Researcher: Which surface of the target, a CBM20 domain-containing protein, does this 87-residue minibinder cover?

Target: MKKTTTKITKAASSSSRPAAARPARKAPAKKPAARTTSTKINATIDVGFGNTLYIRGEGPGLSWDRGLAMDCTADDQWTITISDAATPIVFKFLLNDTTWCAGNDYTVEPGGSTTVTPIF

Starting binder: SRLREEALRMAREFLENFEGDEPGVREALERLVELLEEGDESAIEEKAEIRRELEELHNSIKSEQDRARLVTLMGKARRYIKALKNQ

Predicted structure:
């Protein structure tokens, strides 16, 4: 009789699976870093009534072409939180997204917090 | 090279229309145009230096409209230079 054919059939077809050896394909890299990395950027500066401090840069949600308005928490305090940075964030401030602050770009490590005083 | 052409076009247009006399501004823009005209592969560090110089100078420009145009040009230059460094 032919038992050999039967084995071949059984081995081949049944596992339409997701080959998913599944496991772990991307998950591992995500598991440790799945916790969102929260990076806080604060600026201490009074830019005057009616003005808004903006941030441009390199990082999640940041761009050099258009600034994000920072949150004003006091007359001279501005903050923004960047989620999921994986590399250092490079950034610089603008007044009303139209005037760069002086000096060099700033950096902050992922998950870190920095407070700076820009000069215009 | 599309980023280069955009920055070059904006820099030339700025120079053509700029009527101010703030020290160093015209010279820095002329230098930027020269560097952009040389192409992508040359003088990356000099392009970055002149971009930084223009950002320092923009505060001296009296015209708000000219300042805003220069801020936009510097944003374009930053994107271009980042792209060059990622090559």
């Amino acid at each position: 009789m032919k038992k050999t054919t039967t084995k071949i059939t059984k081995a081949a077809s049944s596992s339409s699976r997701p080959a998913a050896a599944r496991p772990a394909r991307k998950a591992p890299a995500k598991k440790p870093a799945a916790r969102t990395t929260s990076t806080k950027i604060n600026a201490t500066i009074d830019v005057g009534f009616g003005n808004t401090l903006y941030i441009r840069g390199e990082g999640p949600g940041l761009s050099w072409d258009r600034g994000l308005a920072m949150d004003c928490t006091a007359d001279d305090q501005w903050t923004i939180t960047i989620s999921d940075a994986a590399t250092p964030i490079v950034f610089k401030f603008l007044l009303n997204d139209t005037t760069w602050c002086a000096g060099n770009d700033y950096t902050v490590e992922p998950g870190g917090s920095t407070t700076v005083t820009p000069i215009f | 090279s599309r980023l280069r052409e955009e920055a070059l076009r904006m820099a030339r247009e700025f120079l053509e229309n700029f009527e101010g006399d703030e020290p160093g501004v015209r010279e820095a823009l002329e230098r930027l145009v020269e560097l952009l005209e040389e192409g992508d592969e040359s003088a990356i560090e000099e392009k970055a230096e002149i971009r930084r110089e223009l950002e320092e100078l923009h505060n001296s420009i009296k015209s708000e409209q000219d300042r805003a145009r220069l801020v936009t040009l510097m944003g374009k230059a930053r994107r271009y230079i980042k792209a060059l460094k990622n090559q």

Modeller: Its third and fourth helices lie across strands and loops where the target's Trp64 and Trp100 sit among charged residues: Glu58, Asp65, Lys92 and Asp105. All structures and binding outcomes here are computed predictions, not measurements.

Researcher: Binder Arg78 rests against target Trp64 and Trp100 and pairs with Asp105, near Lys92. Would Arg78→His hurt binding?

Modeller: Yes, it's predicted to hurt, so arginine stays. The mutant has no reliable placement. Histidine, shorter and mostly neutral, probably cannot replace the salt bridge.

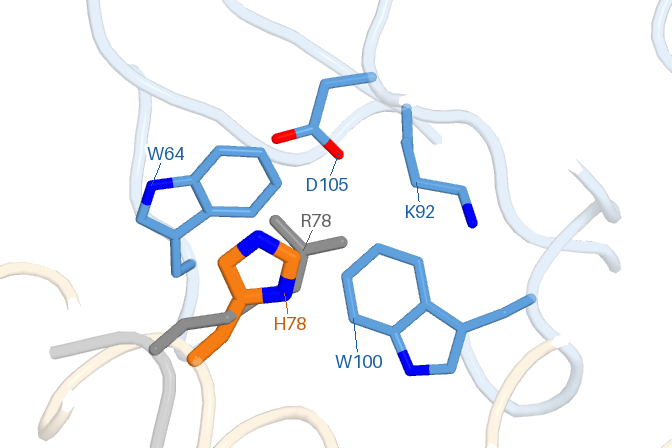
Arg78→His, with the old side chain gray, the new one orange, and target Trp64, Lys92, Trp100 and Asp105 blue. Throughout, dashed lines are the polar contacts of just the one model drawn; a bond that most other predictions lack is treated as absent in the text.

Researcher: Binder His58 touches target Thr99 and Trp100, hydrogen-bonding to the latter's backbone; binder Ala68 makes no lasting contact. Would I regret ordering His58→Asn/Ala68→Met?

Modeller: No, predicted binding improves greatly, and this becomes the parent sequence for further substitutions. Asn58 touches target Trp100 and Met68 reaches target Thr98. Binder Asn59 now bonds to the Trp100 backbone, and binder Val71 meets target Leu94. Broader packing may explain the gain, but neither substitution can be credited alone.

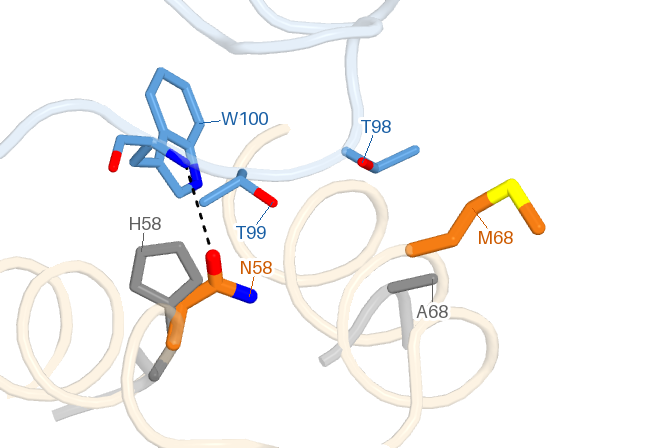
His58→Asn/Ala68→Met beside target Thr98, Thr99 and Trp100.

Researcher: Given those contacts, and Arg78's with both target tryptophans and Asp105, how does Asn58→Ala/Met68→Lys/Arg78→Tyr change affinity?

Modeller: It's predicted to fall sharply. No dependable bound structure emerges, though losing the arginine's charge could contribute.

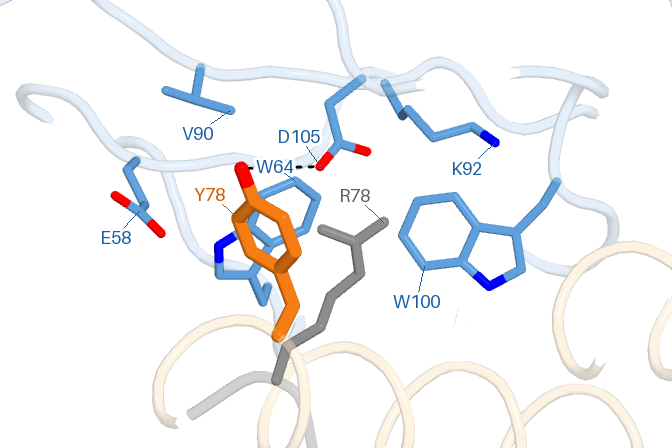
Arg78→Tyr with target Glu58, Trp64, Trp100 and Asp105.

Researcher: Binder Glu55 pairs with target Lys92 and touches Trp100, near Asp105. Could Glu55→Arg cost some grip?

Modeller: Yes, the modelled grip loosens greatly, so the parent sequence stands. Arg55 pairs with target Asp105 and lies against Trp100 and Lys92. Trading attraction to that lysine for repulsion may outweigh the new salt bridge in this background.

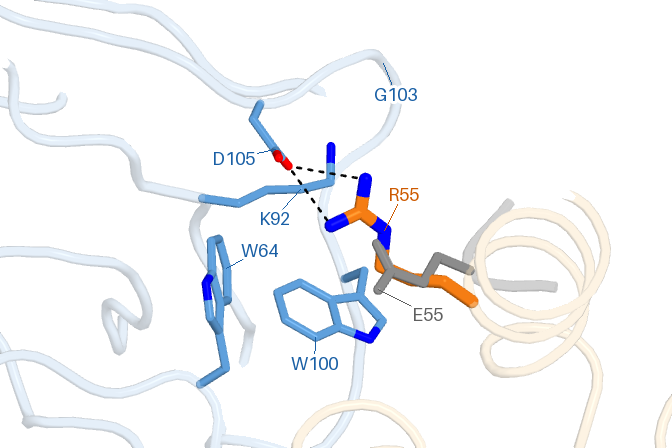
Glu55→Arg near target Lys92, Trp100 and Asp105.

Researcher: Binder Lys76 and Lys82 form salt bridges with target Asp65 and Glu58, respectively. Would Lys76→Met/Lys82→Phe hurt how the binder sticks?

Modeller: Yes, it's predicted to hurt badly. Met76 only grazes Asp65, while Phe82 still leans on Glu58. Both salt bridges vanish, suggesting that nonpolar contact is a poor replacement beside these acids.

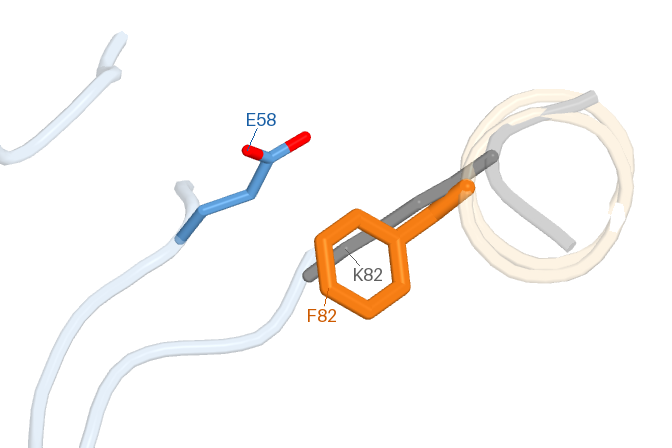
Lys82→Phe beside target Glu58.

Researcher: Binder Glu56 brushes target Gly103, and binder Val71 nestles against target Leu94, Thr98 and Trp100. Is Glu56→Asp/Val71→Phe an order I'd regret?

Modeller: Probably; computed binding gets much worse, with no trustworthy placement. Phenylalanine may be too bulky for the valine's niche, though the aspartate could also matter.

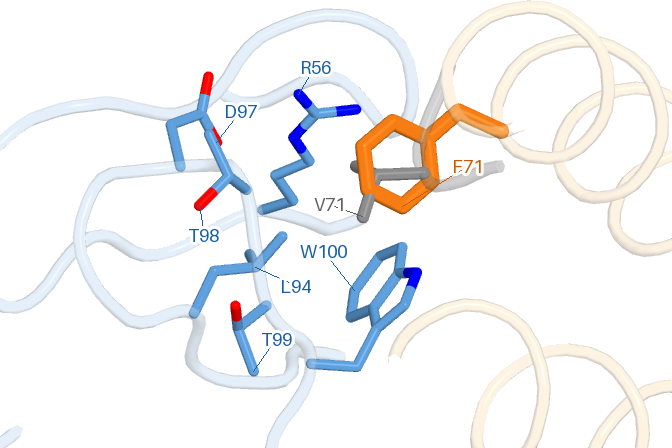
Val71→Phe among target Leu94, Thr98 and Trp100.

Researcher: Binder Met68 lies against target Thr98. How does Met68→Leu change affinity?

Modeller: It's predicted to rise, and leucine joins the parent sequence. Leu68 keeps the Thr98 contact, and binder Lys76 settles against target Asp65. Leucine has less flexibility to lose on binding, which may help, but the contacts say little.

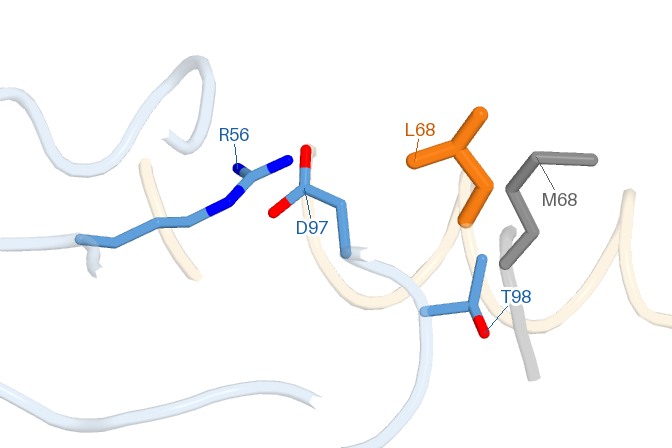
Met68→Leu with target Arg56, Asp97 and Thr98.

Researcher: Binder Arg51 and Met74 have no stable target contact, while Arg79 pairs with target Asp65. Could Arg51→Asn/Met74→Tyr/Arg79→Glu loosen the grip?

Modeller: Yes, the predicted loss is large, so none is carried forward here. Asn51 stays unengaged and Tyr74 reaches target Trp100, but Glu79 puts a negative charge by target Asp65, and binder Lys76 loses its packing there. Repulsion is a plausible cause.

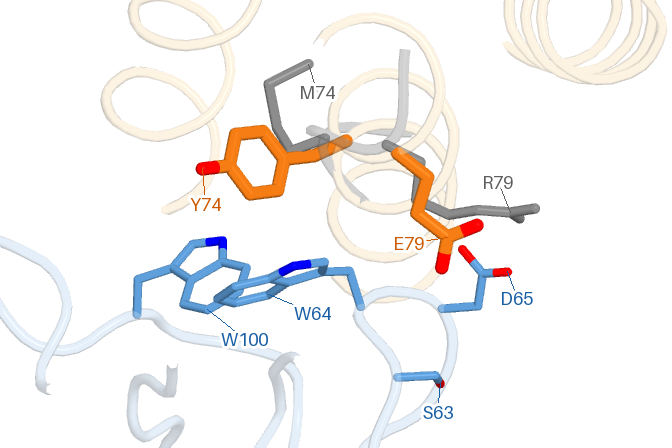
Met74→Tyr/Arg79→Glu with target Trp64, Asp65 and Trp100.

Researcher: Binder Glu55 still engages target Lys92 and Trp100, with binder Arg51 and Met74 unengaged. Would Arg51→Asn/Glu55→Arg/Met74→Tyr hurt binding?

Modeller: No, it's expected to help, and this mutant becomes the parent sequence. Arg55 pairs with target Asp105, still beside Lys92, and both Arg55 and Tyr74 touch target Trp100. Asn51 has no steady partner. Binder Arg78 gains a salt bridge to target Glu58, and binder Leu68 meets target Asp97. Since Arg55 alone fares badly, it may need tyrosine's help around the tryptophan, though Asn51 and Leu68 also differ from that earlier mutant.

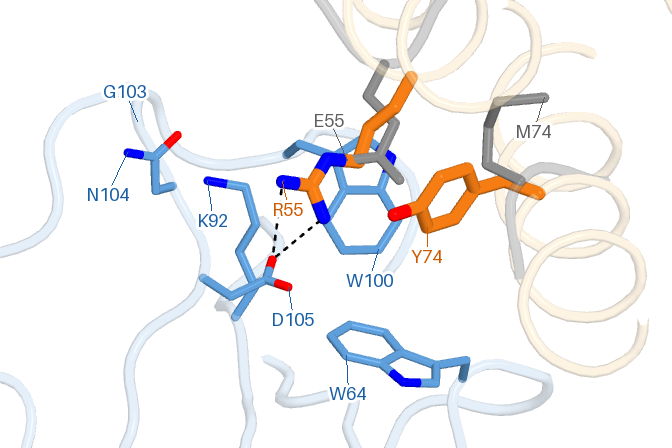
Glu55→Arg/Met74→Tyr near target Lys92, Trp100 and Asp105.

Researcher: Binder Leu68, Tyr74 and Lys82 contact target Asp97, Trp100 and Glu58, respectively. Would I regret ordering Leu68→Ile/Tyr74→Lys/Lys82→Arg?

Modeller: Probably; predicted binding is far worse. The bound arrangement is uncertain, so losing aromatic packing against Trp100 is only one candidate explanation.

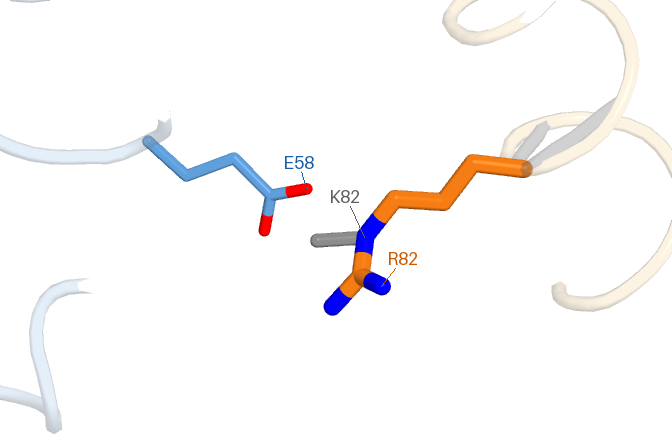
Lys82→Arg beside target Glu58, with the mutant laid onto the earlier design's pose.

Researcher: Binder Asn59 touches target Thr99 and bonds to the Trp100 backbone, while binder Leu68 meets target Asp97. What does Asn59→Asp/Leu68→Val do to affinity?

Modeller: It's predicted to drop steeply, and no convincing complex emerges. Aspartate's side chain cannot donate a hydrogen bond as asparagine's can, and valine has less reach than leucine. Either might matter.

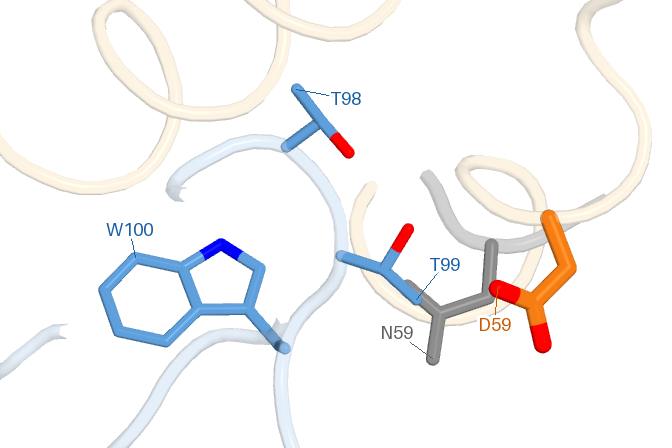
Asn59→Asp alongside target Thr98, Thr99 and Trp100.

Researcher: Binder Arg55 pairs with target Asp105, binder Glu64 touches target Thr98, and binder Lys76 pairs with target Asp65. Could Arg55→Gln/Glu64→Pro/Lys76→Gln cost some grip?

Modeller: Yes, the modelled grip weakens greatly. Gln55 hydrogen-bonds to target Lys92 and Gln76 keeps a backbone bond to Asp65, but both salt bridges go. Pro64 loses contact, and binder Asn58 and Arg67 lose links to the target's Thr98–Thr99 stretch. The losses probably add up.

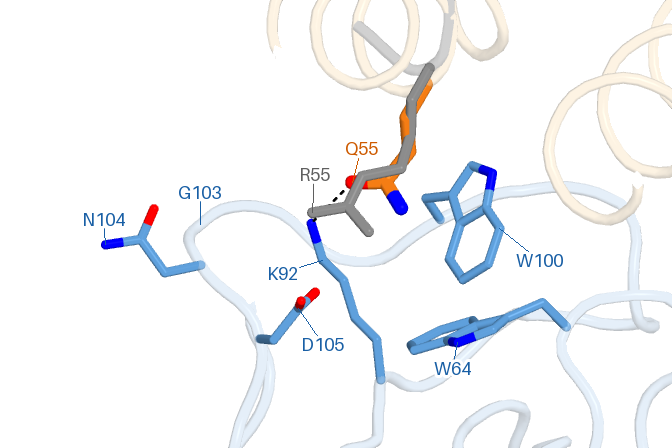
Arg55→Gln near target Lys92, Trp100 and Asp105.

Researcher: Binder Arg78 bridges target Glu58 and Asp105 while touching Trp64; binder Leu68 and Lys82 meet target Asp97 and Glu58. Would Leu68→Tyr/Arg78→Asn/Lys82→Tyr hurt?

Modeller: Yes, it's predicted to hurt binding severely. The mutant cannot be placed reliably, but removing both positive partners of Glu58 is a likely factor.

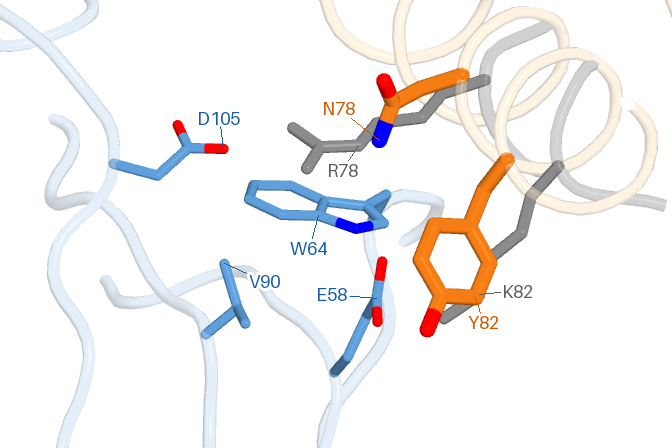
Arg78→Asn/Lys82→Tyr with target Glu58, Trp64, Val90 and Asp105.

Researcher: Binder Arg55 and Tyr74 lean on target Trp100, while binder Thr72 skims target Arg56 and Asp65. Is Arg55→Gln/Thr72→Ala/Tyr74→Leu something I'd regret ordering?

Modeller: Probably; computed binding is much poorer, and the new contacts are unresolved. Giving up both the aromatic ring and the arginine's pairing with target Asp105 may be responsible.

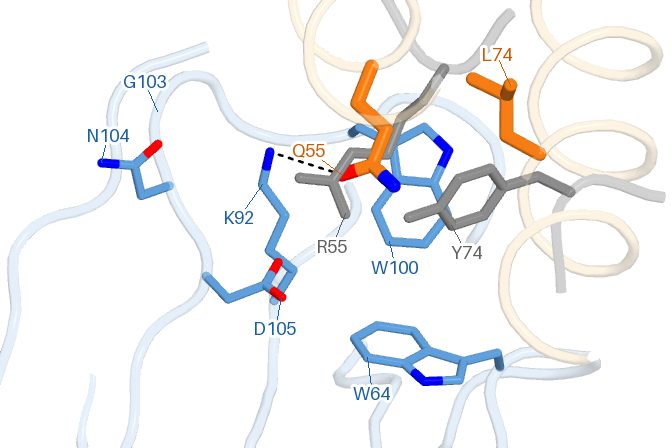
Arg55→Gln/Tyr74→Leu near target Lys92, Trp100 and Asp105.

Researcher: Binder Asn58 bonds to target Thr98's backbone and touches Trp100; binder Val71 sits among target Arg56, Leu94, Thr98 and Trp100. How does Asn58→His/Val71→Ile change affinity?

Modeller: It's expected to fall a long way, with no clear binding position. Both replacements are larger, so crowding is possible, but their effects cannot be separated.

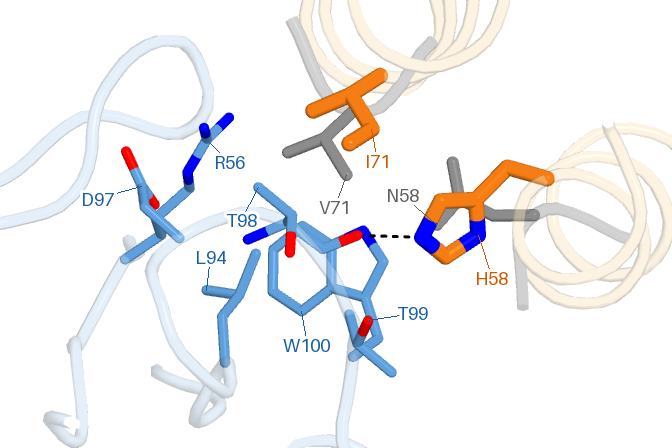
Asn58→His/Val71→Ile among target Arg56, Leu94, Thr98 and Trp100.

Researcher: Binder Glu64 rests on target Thr98, and binder Lys82 lies against and pairs with target Glu58. Could Glu64→Asp/Lys82→Arg loosen the grip?

Modeller: Yes, the predicted grip is far weaker. Arg82 keeps the salt bridge without the packing, and Asp64 hardly reaches Thr98. Binder Arg67 and Leu68 lose their links to target Thr99 and Asp97. Shape seems to matter even when charge is preserved.

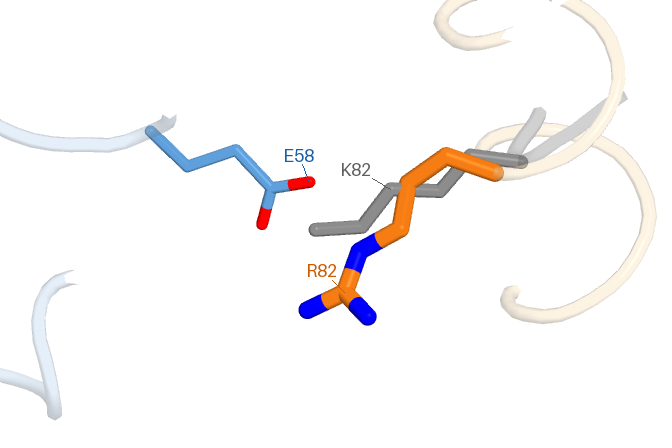
Lys82→Arg next to target Glu58.

Researcher: Binder Glu64 and Arg67 touch target Thr98, Arg67 bonds to target Thr99, and binder Arg78 bridges target Glu58 and Asp105. Would Glu64→Arg/Arg67→Lys/Arg78→Lys hurt binding?

Modeller: Yes, it's predicted to hurt greatly. Arg64 scarcely meets Thr98, Lys67 lacks the Thr99 bond, and binder Asn58 loses its contacts. Lys78 keeps target Trp64 and Asp105 but drops Glu58. Lysine's single amino group may not span partners as arginine's broad tip does.

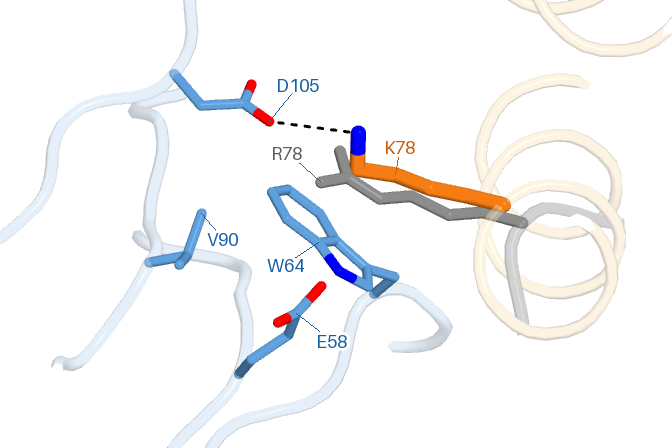
Arg78→Lys with target Glu58, Trp64, Val90 and Asp105.

Researcher: Binder Lys76 holds target Asp65 through packing, a salt bridge and a backbone hydrogen bond. Would I regret ordering Lys76→Gln alone?

Modeller: Probably; predicted binding gets worse, so lysine stays. Gln76 makes only glancing contact with Asp65, suggesting that lysine's charge and reach count here.

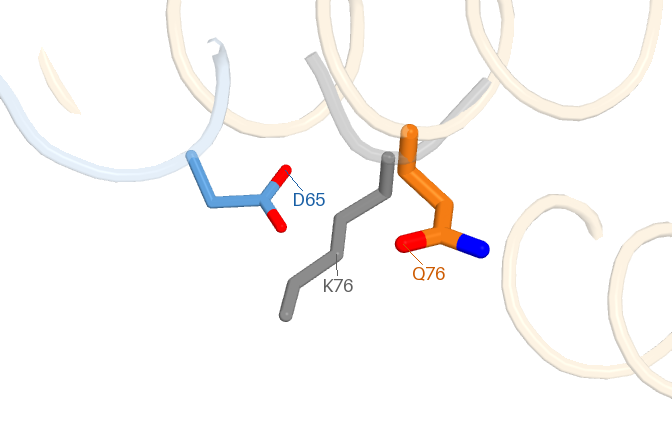
Lys76→Gln beside target Asp65.

Researcher: Which design comes out best overall?

Modeller: The one carrying Arg51→Asn/Glu55→Arg/His58→Asn/Ala68→Leu/Met74→Tyr. It is predicted to bind far better than the start, with a confidently modelled interface.

Final binder: SRLREEALRMAREFLENFEGDEPGVREALERLVELLEEGDESAIEEKAEINRELRELNNSIKSEQDRLRLVTLYGKARRYIKALKNQ

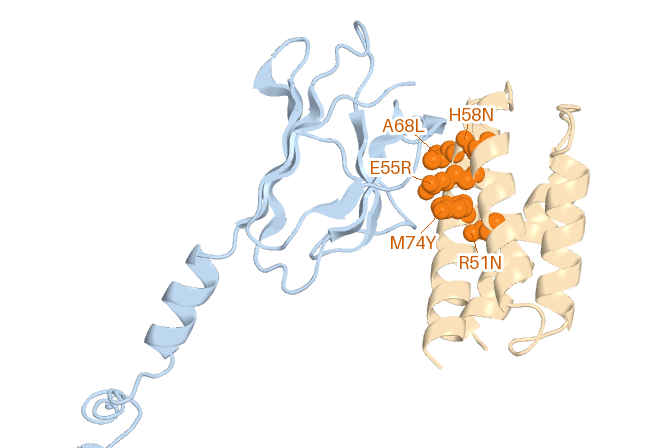
The whole final complex, with the target pale blue, the binder pale orange and side chains that differ from the start as orange spheres.

Researcher: What does this target want from a binder?

Modeller: The predictions favor positive side chains facing its acids: binder Arg78 between target Glu58 and Asp105, binder Lys82 at Glu58, and binder Lys76 and Arg79 at target Asp65. Around target Trp100, they favor a binder with compact Val71, hydrogen-bonding Asn58 and Asn59, and Arg55 accompanied by aromatic Tyr74. Along target Asp97 to Thr99, they favor leucine over methionine at binder position 68, with Glu64 and Arg67 retained.

They argue against neutralizing or reversing those positive charges, enlarging position 71, introducing Arg55 alone, or assuming that swaps of like charge are harmless. Only positions 55, 68, 76 and 78 have evidence from single substitutions, so the other preferences are less certain.